# Side-chain replacements in an antibody Fv against cold-shock protein

The target is cold-shock protein: MANGSVDFFNDTGGYGFISTEDADEDVFFHMEDIGGADLVEGTDIEFDIEQAPKGPRATNIVRA

The starting Fv (chains numbered sequentially, with H: for heavy, L: for light and no prefix for target residues): VH: EVKLEESGGGLVQPGGSMKLSCAASGFPFRKFYMDWVRQSPEKGLEWVAEILRKSRGYATNYAESVKGRFTISRDDSRSVVYLQMNNLKPEDTGIYYCTGVEHMYWGQGTTLTVSS VL: DIVLTQSPASLAVSLGQRATISCRASESLKLGSIIYLNWFQQKAGQPPKFLIYAASKRGSGVPARFSGSGSGTDFSLIIHPVEEDDTAVYFCQQTVSDEHTFGGGTKLEIK

This is the structural model for those sequences.
């Protein structure tokens, strides 16, 4: 499980990016993958990284 | 609010050229790959081309039907994606959509007609 | 290319009933734990509208009467209960490969 922080979150669009040292680029996530956590920019989180066809994607996101 | 606005479509003769533009706003454009998708009554929705973000080397991919004739490019400072189309054929006729944020957003489209 | 075959090509459904639209892929759309299958709604004269991602997860603002299911190669979009506003063409799309292919579309009419 990787850790990092919410770098950007568009609540209306339901997506965001995670800043982490566990990946070479920002990690994309959908709001549905938040698992009910209430996230804002800067929130510390733990998550799994999967390599999607066009870049890394976060799953199983929880507050740290 | 995310906005994608395509422009540059029109009427062109077979063998001609056309360049489409898509102006994007309301999202961090440089963080996303961008796509062109076209639609015609005969073929439905048809993916055309993509261009990846800078951290992926701006790598491009094309549908076989347009490979060698079309070139996708992007300008991150202006938040614009382009589609240069050469040696156009009647089967390239359609509405061309720009898509972003992993296909969550689509523009209204710009119509290309390739006809004598 | 991964071929997506939708069925039926069209259907007519009464208000309040269930509509089921099928999408079959020529290859698995799963990579790791994620299924790369999207659904879109397109009303006449409009661009496609994002509905479902990862086969079963609703996009932001999408009503709960839209649901998706399936894994591997067989997928369904379910609309229940059907409302008049649901008259549209529905497309599936795969994004597991470099080429992002679409299904041929399914026209839903409310009778």
């Amino acid at each position: 499980m990787a850790n990092g922080s919410v770098d950007f979150f568009n609540d209306t669009g339901g997506y965001g990016f995670i800043s982490t040292e566990d990946a070479d680029e920002d990690v994309f996530f959908h709001m549905e993958d938040i698992g009910g956590a209430d996230l804002v920019e800067g929130t510390d989180i733990e998550f799994d990284i999967e390599q999607a066809p066009k870049g890394p994607r976060a799953t199983n996101i929880v507050r740290a | 609010e995310v906005k994608l606005e395509e422009s540059g479509g029109g009427l062109v003769q077979p063998g001609g050229s056309m360049k489409l533009s898509c102006a994007a706003s309301g999202f961090p454009f440089r963080k996303f790959y961008m796509d062109w998708v076209r639609q015609s009554p005969e073929k439905g929705l048809e993916w055309v081309a993509e261009i990846l973000r800078k951290s992926r080397g701006y790598a491009t991919n094309y549908a076989e039907s347009v490979k060698g004739r079309f070139t996708i490019s992007r300008d991150d400072s202006r938040s614009v994606v382009y589609l240069q189309m050469n040696n156009l054929k009647p089967e390239d006729t359609g509405i061309y959509y720009c898509t972003g944020v992993e296909h969550m957003y689509w523009g209204q489209g710009t119509t290309l007609t390739v006809s004598s | 290319d991964i071929v997506l075959t939708q069925s039926p090509a069209s259907l007519a459904v009464s208000l309040g009933q269930r509509a089921t639209i099928s999408c079959r892929a020529s290859e698995s759309l799963k990579l790791g734990s994620i299924i790369y299958l999207n659904w879109f709604q397109q009303k006449a004269g409009q661009p496609p509208k994002f509905l479902i991602y990862a086969a079963s997860k609703r996009g932001s603002g999408v009503p709960a009467r839209f649901s998706g299911s399936g894994s591997g190669t067989d997928f369904s979009l379910i609309i229940h209960p059907v409302e008049e506003d649901d008259t549209a063409v529905y497309f599936c799309q795969q994004t597991v490969s470099d080429e992002h292919t679409f299904g041929g579309g399914t026209k839903l009419e409310i009778k």

All structures and effects described here come from computational prediction, and none has been measured.

## H:Y33->E + H:R56->T

This variant is disfavored by the calculation, so the starting design remains the baseline. Originally, H:Y33 rests against K54 and H:R56 forms a salt bridge with E25. The variant cannot be placed reliably on the target, which leaves no new contacts to explain the result.

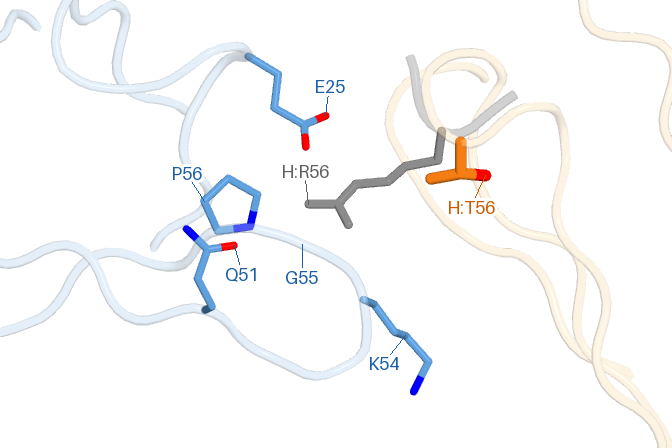
H:R56->T near E25, Q51 and K54, with the old side chain gray, the new one orange and target residues blue. In every panel, a dashed line is a polar contact in that particular model; only those that persist from model to model count as bonds in the text.

## H:F32->L + H:R53->Y

The predicted effect is strongly positive, and both replacements enter the baseline. H:L32 keeps the phenylalanine's contacts with F17 and F28 but gives up Y15. H:Y53 exchanges a salt bridge with E25 for hydrogen bonding and packing, and also bonds to the K54 backbone. Nearby, H:P28 reaches F17 and H:S55 loses its hydrogen bond to E25. Tyrosine's combination of ring and hydroxyl may suit this site, although its contribution cannot be separated from leucine's.

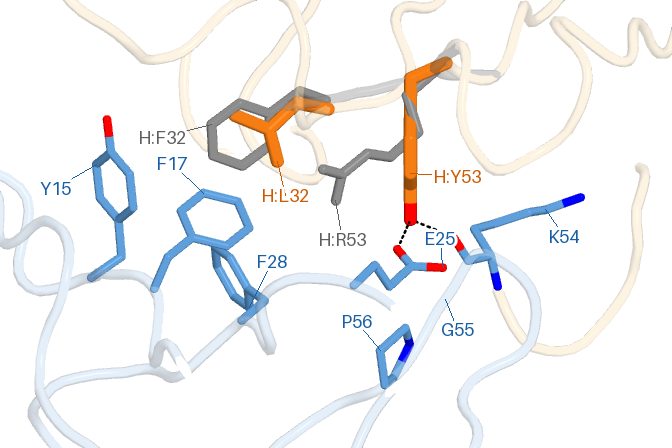
H:R53->Y and H:F32->L with Y15, F17, E25, F28 and K54.

## H:S55->A + L:S33->A

The double alanine variant is expected to be a stronger binder and becomes the baseline. H:A55 packs against E25, which the serine only grazed. L:A33 trades a side-chain hydrogen bond to E50 for packing while retaining the backbone bond. One plausible benefit is the removal of a poorly paired hydroxyl at H:55, since burying such a group is costly.

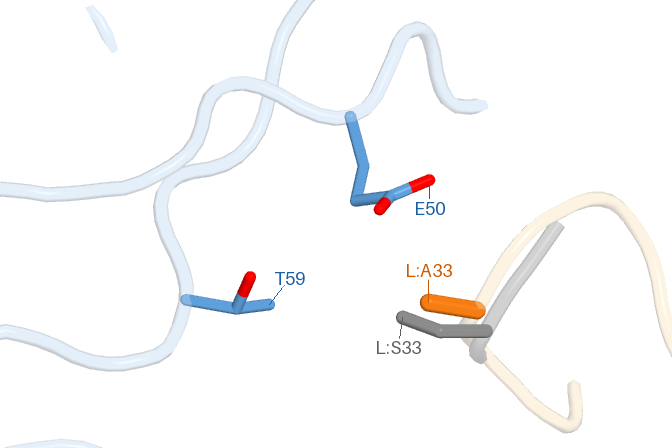
L:S33->A beside E50 and T59.

## H:P28->V + H:L32->Y + H:Y105->G + L:Y53->R

By the score, this combination is far inferior. H:Y32 adds contact with Y15, and L:R53 adds salt bridges to E32 and D33. However, H:V28 loses F17, glycine removes the light touch of H:Y105, and packing disappears between H:V101 and F28 and between H:M104 and Y15. The new ion pairs may fail to compensate for a disturbed fit over the target's aromatic residues.

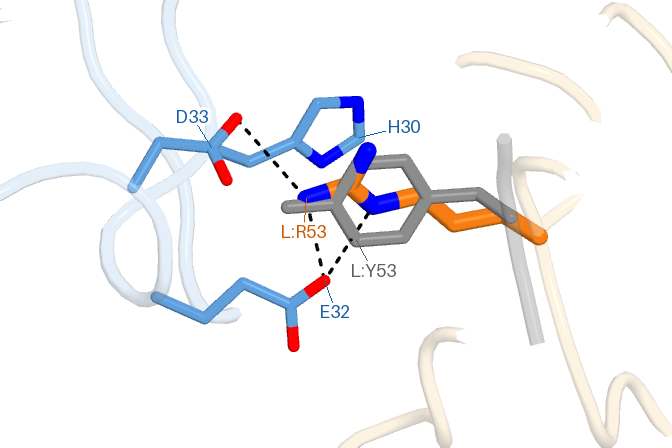
L:Y53->R with H30, E32 and D33.

## H:R56->G + L:A33->L + L:I34->T + L:Y36->A

These replacements are expected to reduce affinity sharply. H:G56 forfeits the E25 salt bridge, and L:L33 touches E50 without the backbone hydrogen bond. Where L:I34 lay against E50, R57 and T59, threonine scarcely reaches E50, while L:A36 abandons A52 and P53. Shortening several contacting side chains together probably leaves too little complementary surface.

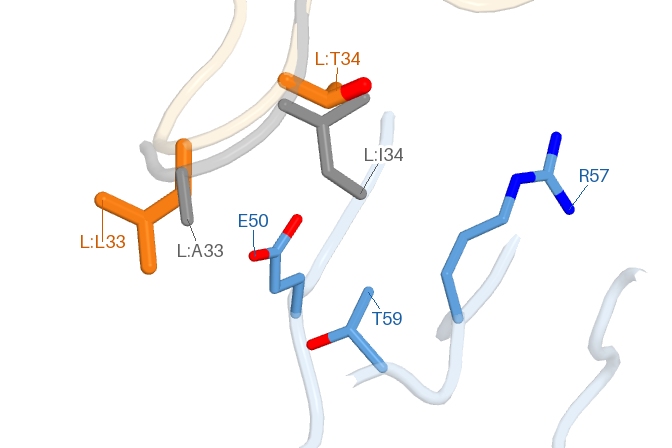
L:I34->T and L:A33->L with E50, R57 and T59.

## H:Y33->G + L:A33->S + L:Y36->F + L:H100->E

The calculation favors this variant, and all four replacements are carried forward. H:G33 gives up the tyrosine's packing on K54, but that lysine gains salt bridges to L:E100 and H:D35, plus contact with H:E102. Removing the ring may let carboxylates gather around its positive charge, though no replacement is tested alone. L:S33 recovers its side-chain bond to E50, and L:F36 holds A52 and P53 without a hydroxyl. H:R56 gains a bond to Q51, while H:Y53 loses its bond to the K54 backbone.

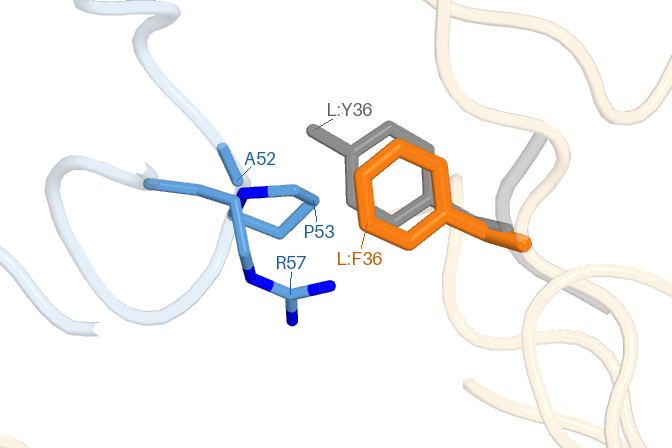
L:Y36->F beside A52, P53 and R57.

## H:Y53->E + H:H103->Y + L:G32->S

A much weaker binder is expected here. H:E53 puts a negative charge beside E25, where tyrosine offered packing and a hydrogen bond, making repulsion a likely cause. H:Y103 gains contact with K54 and L:S32 bonds to E50, but the L:S33 backbone bond to E50 and the H:R56 bond to Q51 are lost.

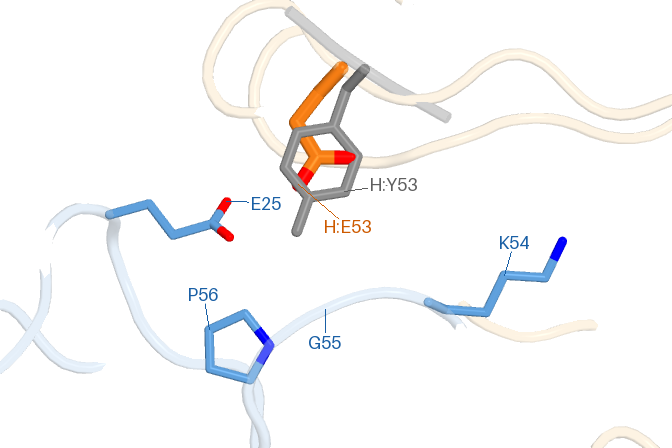
H:Y53->E with E25, K54, G55 and P56.

## H:L32->N + L:E100->H

This pair is strongly disfavored by the calculation. Asparagine resembles leucine in size but is polar, and packing against F17 and F28 dwindles to a marginal contact with F17. Restoring histidine at L:100 also removes a salt bridge to K54. Either loss could account for the decline.

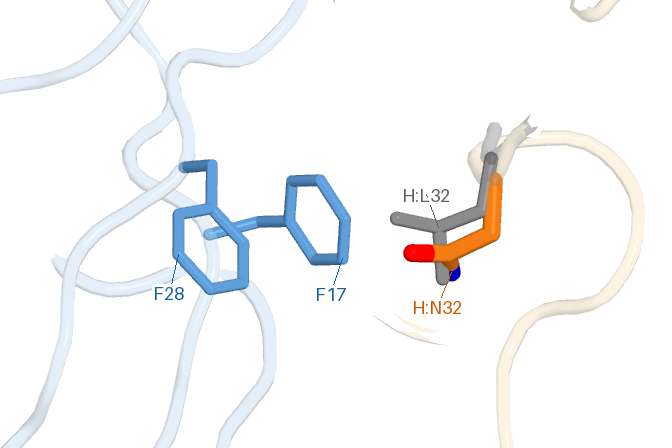
H:L32->N next to F17 and F28.

## H:R56->Y + H:E102->K

The predicted effect is large and negative. H:Y56 hydrogen-bonds to E25 and rests on G55, but lacks the arginine's salt bridge and its bond to Q51. H:K102 still lies against F28, yet brings a positive charge close to R57, formerly the glutamate's partner. Both positions thus appear to match the target's charges less well.

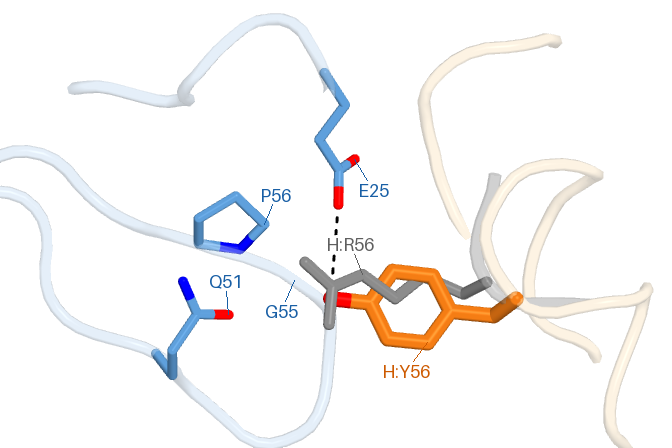
H:R56->Y among E25, Q51, G55 and P56.

## H:K31->Y + H:A55->L

Affinity is expected to fall with these replacements. H:K31 pairs its charge with D7 and D26 while packing against F17, whereas tyrosine only brushes F17. H:L55 keeps the alanine's contact with E25, so the missing salt bridges are the more evident explanation.

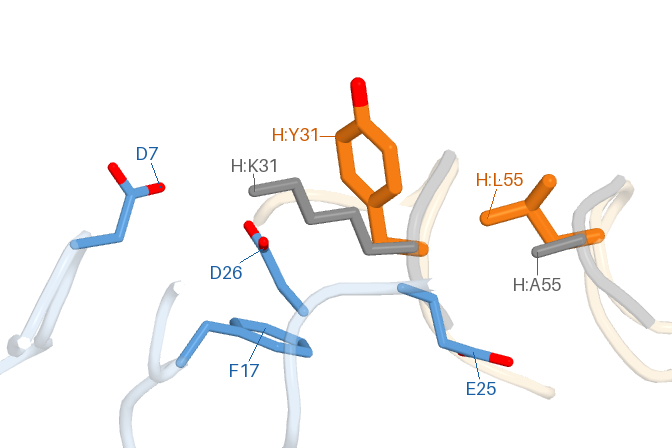
H:K31->Y and H:A55->L with D7, F17, E25 and D26.

## L:L31->V + L:S33->Q

The variant is inferior to the baseline by the score. The shorter L:V31 no longer reaches P53, and L:Q33 lies against E50 without either of the serine's hydrogen bonds. Because glutamine can also donate such bonds, the loss suggests that length and geometry matter here as well as polarity.

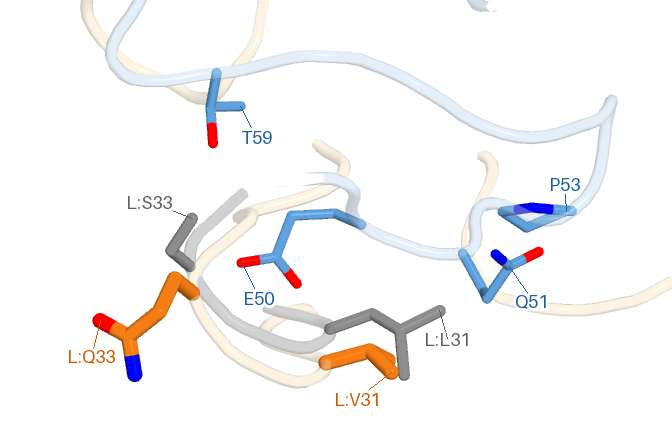
L:S33->Q and L:L31->V with E50, Q51, P53 and T59.

## H:D35->N + H:Y53->E + L:Y53->R

The calculation heavily disfavors this set. Neutral H:N35 loses the salt bridge to K54, and H:E53 again sets a like charge against E25. L:R53 keeps the packing on H30 and adds a hydrogen bond to it, along with salt bridges to E32 and D33, but these apparently cannot offset the heavy-chain changes.

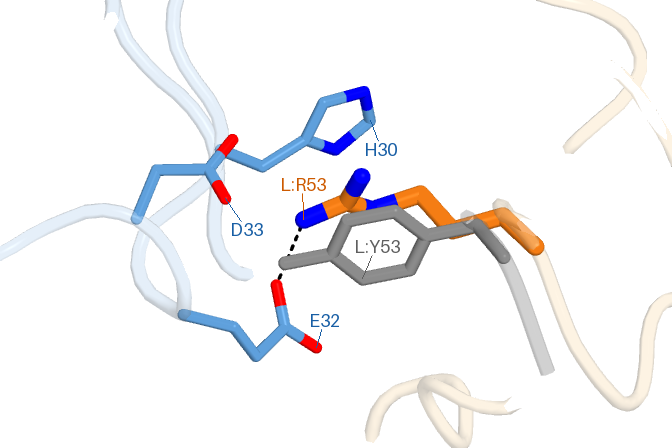
L:Y53->R facing H30, E32 and D33.

## H:E102->M + H:Y105->S + L:R58->L

Together these replacements are expected to enhance affinity, and they join the baseline. H:M102 retains packing on F28 and K54 without the salt bridge to R57, suggesting that a flexible nonpolar chain is sufficient here. H:S105 makes no lasting contact, and L:L58 only skims E32. Their effects may be indirect, as H:M104 gains contact with H30 and L:Y53 now packs and hydrogen-bonds with D33. L:L31 loses contact with P53.

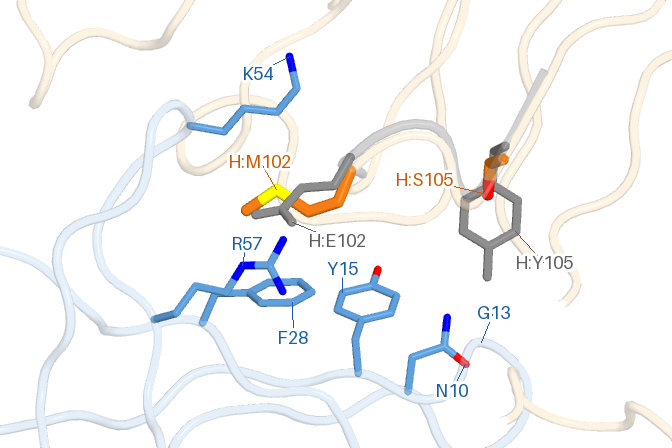
H:E102->M and H:Y105->S with N10, Y15, F28, K54 and R57.

## H:F27->V + L:S33->I + L:F36->L + L:Y53->R

For this variant the predicted effect is negative. L:I33 replaces hydrogen bonding to E50 with packing, L:L36 keeps P53 but loses A52, and neighboring L:I34 parts from R57 and T59. H:27 remains peripheral. L:R53 again forms salt bridges with E32 and D33, which seem insufficient to repay the looser fit of CDR-L1.

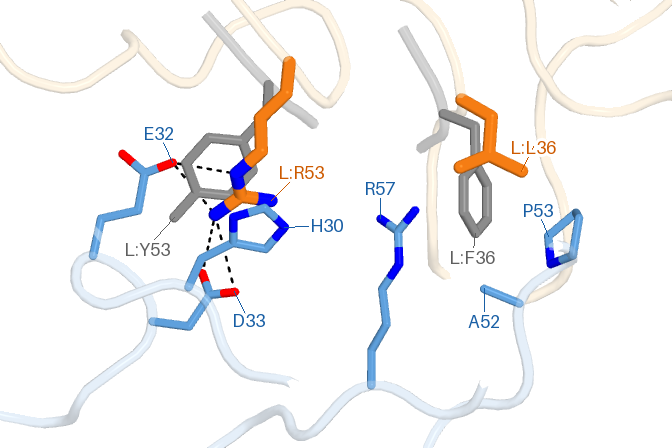
L:Y53->R and L:F36->L with H30, E32, D33, A52 and P53.

## H:K31->R + H:L52->Y + H:M102->L + L:L58->N

The result is expected to be a weaker binder. H:R31 and H:L102 preserve their predecessors' contacts, L:N58 stays marginal, and H:Y52 adds packing on K54 and a bond to the P53 backbone. These local contacts do not explain the decline. Lost hydrogen bonds elsewhere, from H:R56 to Q51 and from L:S33 to E50 through the backbone, may contribute.

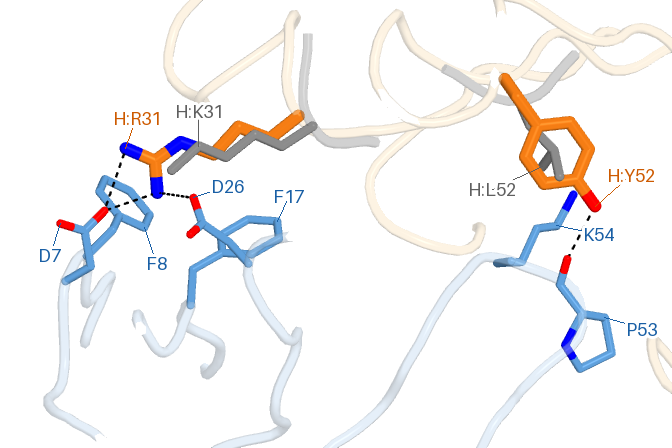
H:K31->R and H:L52->Y with D7, F17, D26, P53 and K54.

## L:S33->Y + L:S60->D

Replacing these serines is disfavored by the calculation. L:Y33 touches E50 but forms neither hydrogen bond, and L:I34 loses T59. L:D60 rests against G14 instead of bonding to the backbone of D11 and T12. A small hydroxyl seems to supply directional bonds that these substitutes do not reproduce.

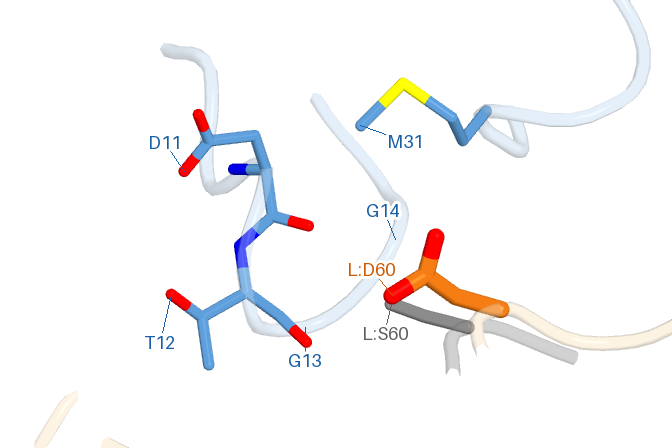
L:S60->D beside D11, T12, G13 and G14.

## H:G26->Q + H:Y53->W + L:S33->I + L:Y53->W

This bulkier variant is markedly inferior by the score, and the baseline stands. H:W53 still bonds to E25 but shifts its packing to K54 and G55, while H:Q26 finds no stable partner. L:W53 keeps the tyrosine's packing without its bond to D33, L:I33 loses the bonds to E50, and H:R56 releases Q51. Added surface appears a poor exchange for these polar contacts.

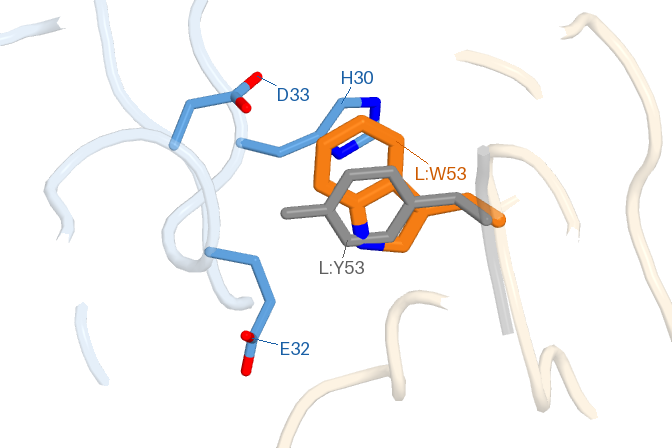
L:Y53->W with H30, E32 and D33.

## The resulting design

The best design is the baseline established by H:E102->M + H:Y105->S + L:R58->L: VH: EVKLEESGGGLVQPGGSMKLSCAASGFPFRKLGMDWVRQSPEKGLEWVAEILYKARGYATNYAESVKGRFTISRDDSRSVVYLQMNNLKPEDTGIYYCTGVMHMSWGQGTTLTVSS VL: DIVLTQSPASLAVSLGQRATISCRASESLKLGSIIFLNWFQQKAGQPPKFLIYAASKLGSGVPARFSGSGSGTDFSLIIHPVEEDDTAVYFCQQTVSDEETFGGGTKLEIK

It also carries H:F32->L + H:Y33->G + H:R53->Y + H:S55->A + L:Y36->F + L:H100->E, with L:33 back at its original serine. Its interface is predicted with confidence, and it is expected to be a much stronger binder than the starting Fv.

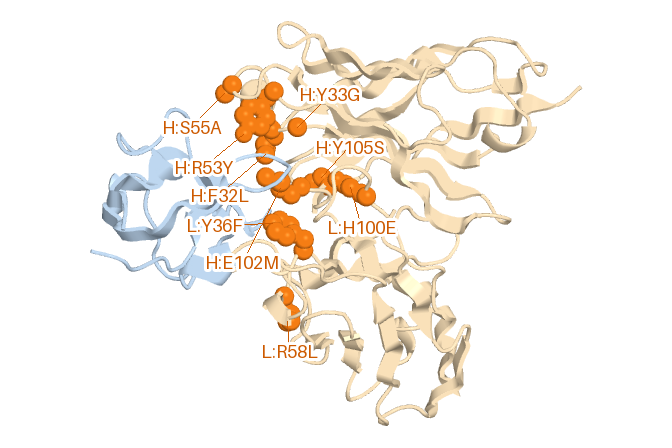
The final complex, with the target pale blue, the binder pale orange and side chains that differ from the start as orange spheres.

## What the target asks of a binder

Since replacements come in groups, preferences at single positions are inferences. The predictions favor nonpolar coverage of F8, Y15, F17 and F28 by H:P28, H:L32, H:V101, H:M102 and H:M104. Around this aromatic surface they favor complementary charges: H:K31 for D7 and D26, H:R56 for E25, and H:D35, H:E50 and L:E100 for K54, with glycine at H:33 perhaps making room.

They also favor tyrosines that both pack and hydrogen-bond at H:53 and L:53, and substantial hydrophobic side chains at L:34 and L:36. Small residues suit H:55, L:60 and especially L:33, where serine and alanine both preserve the backbone bond to E50.

The features to avoid are those of the disfavored variants: an acid at H:53 beside E25, a base at H:102 beside R57, a polar amide at H:32 and bulk at L:33. Extra salt bridges alone are no assurance of a predicted gain, since every variant with arginine at L:53 forms them and is still disfavored.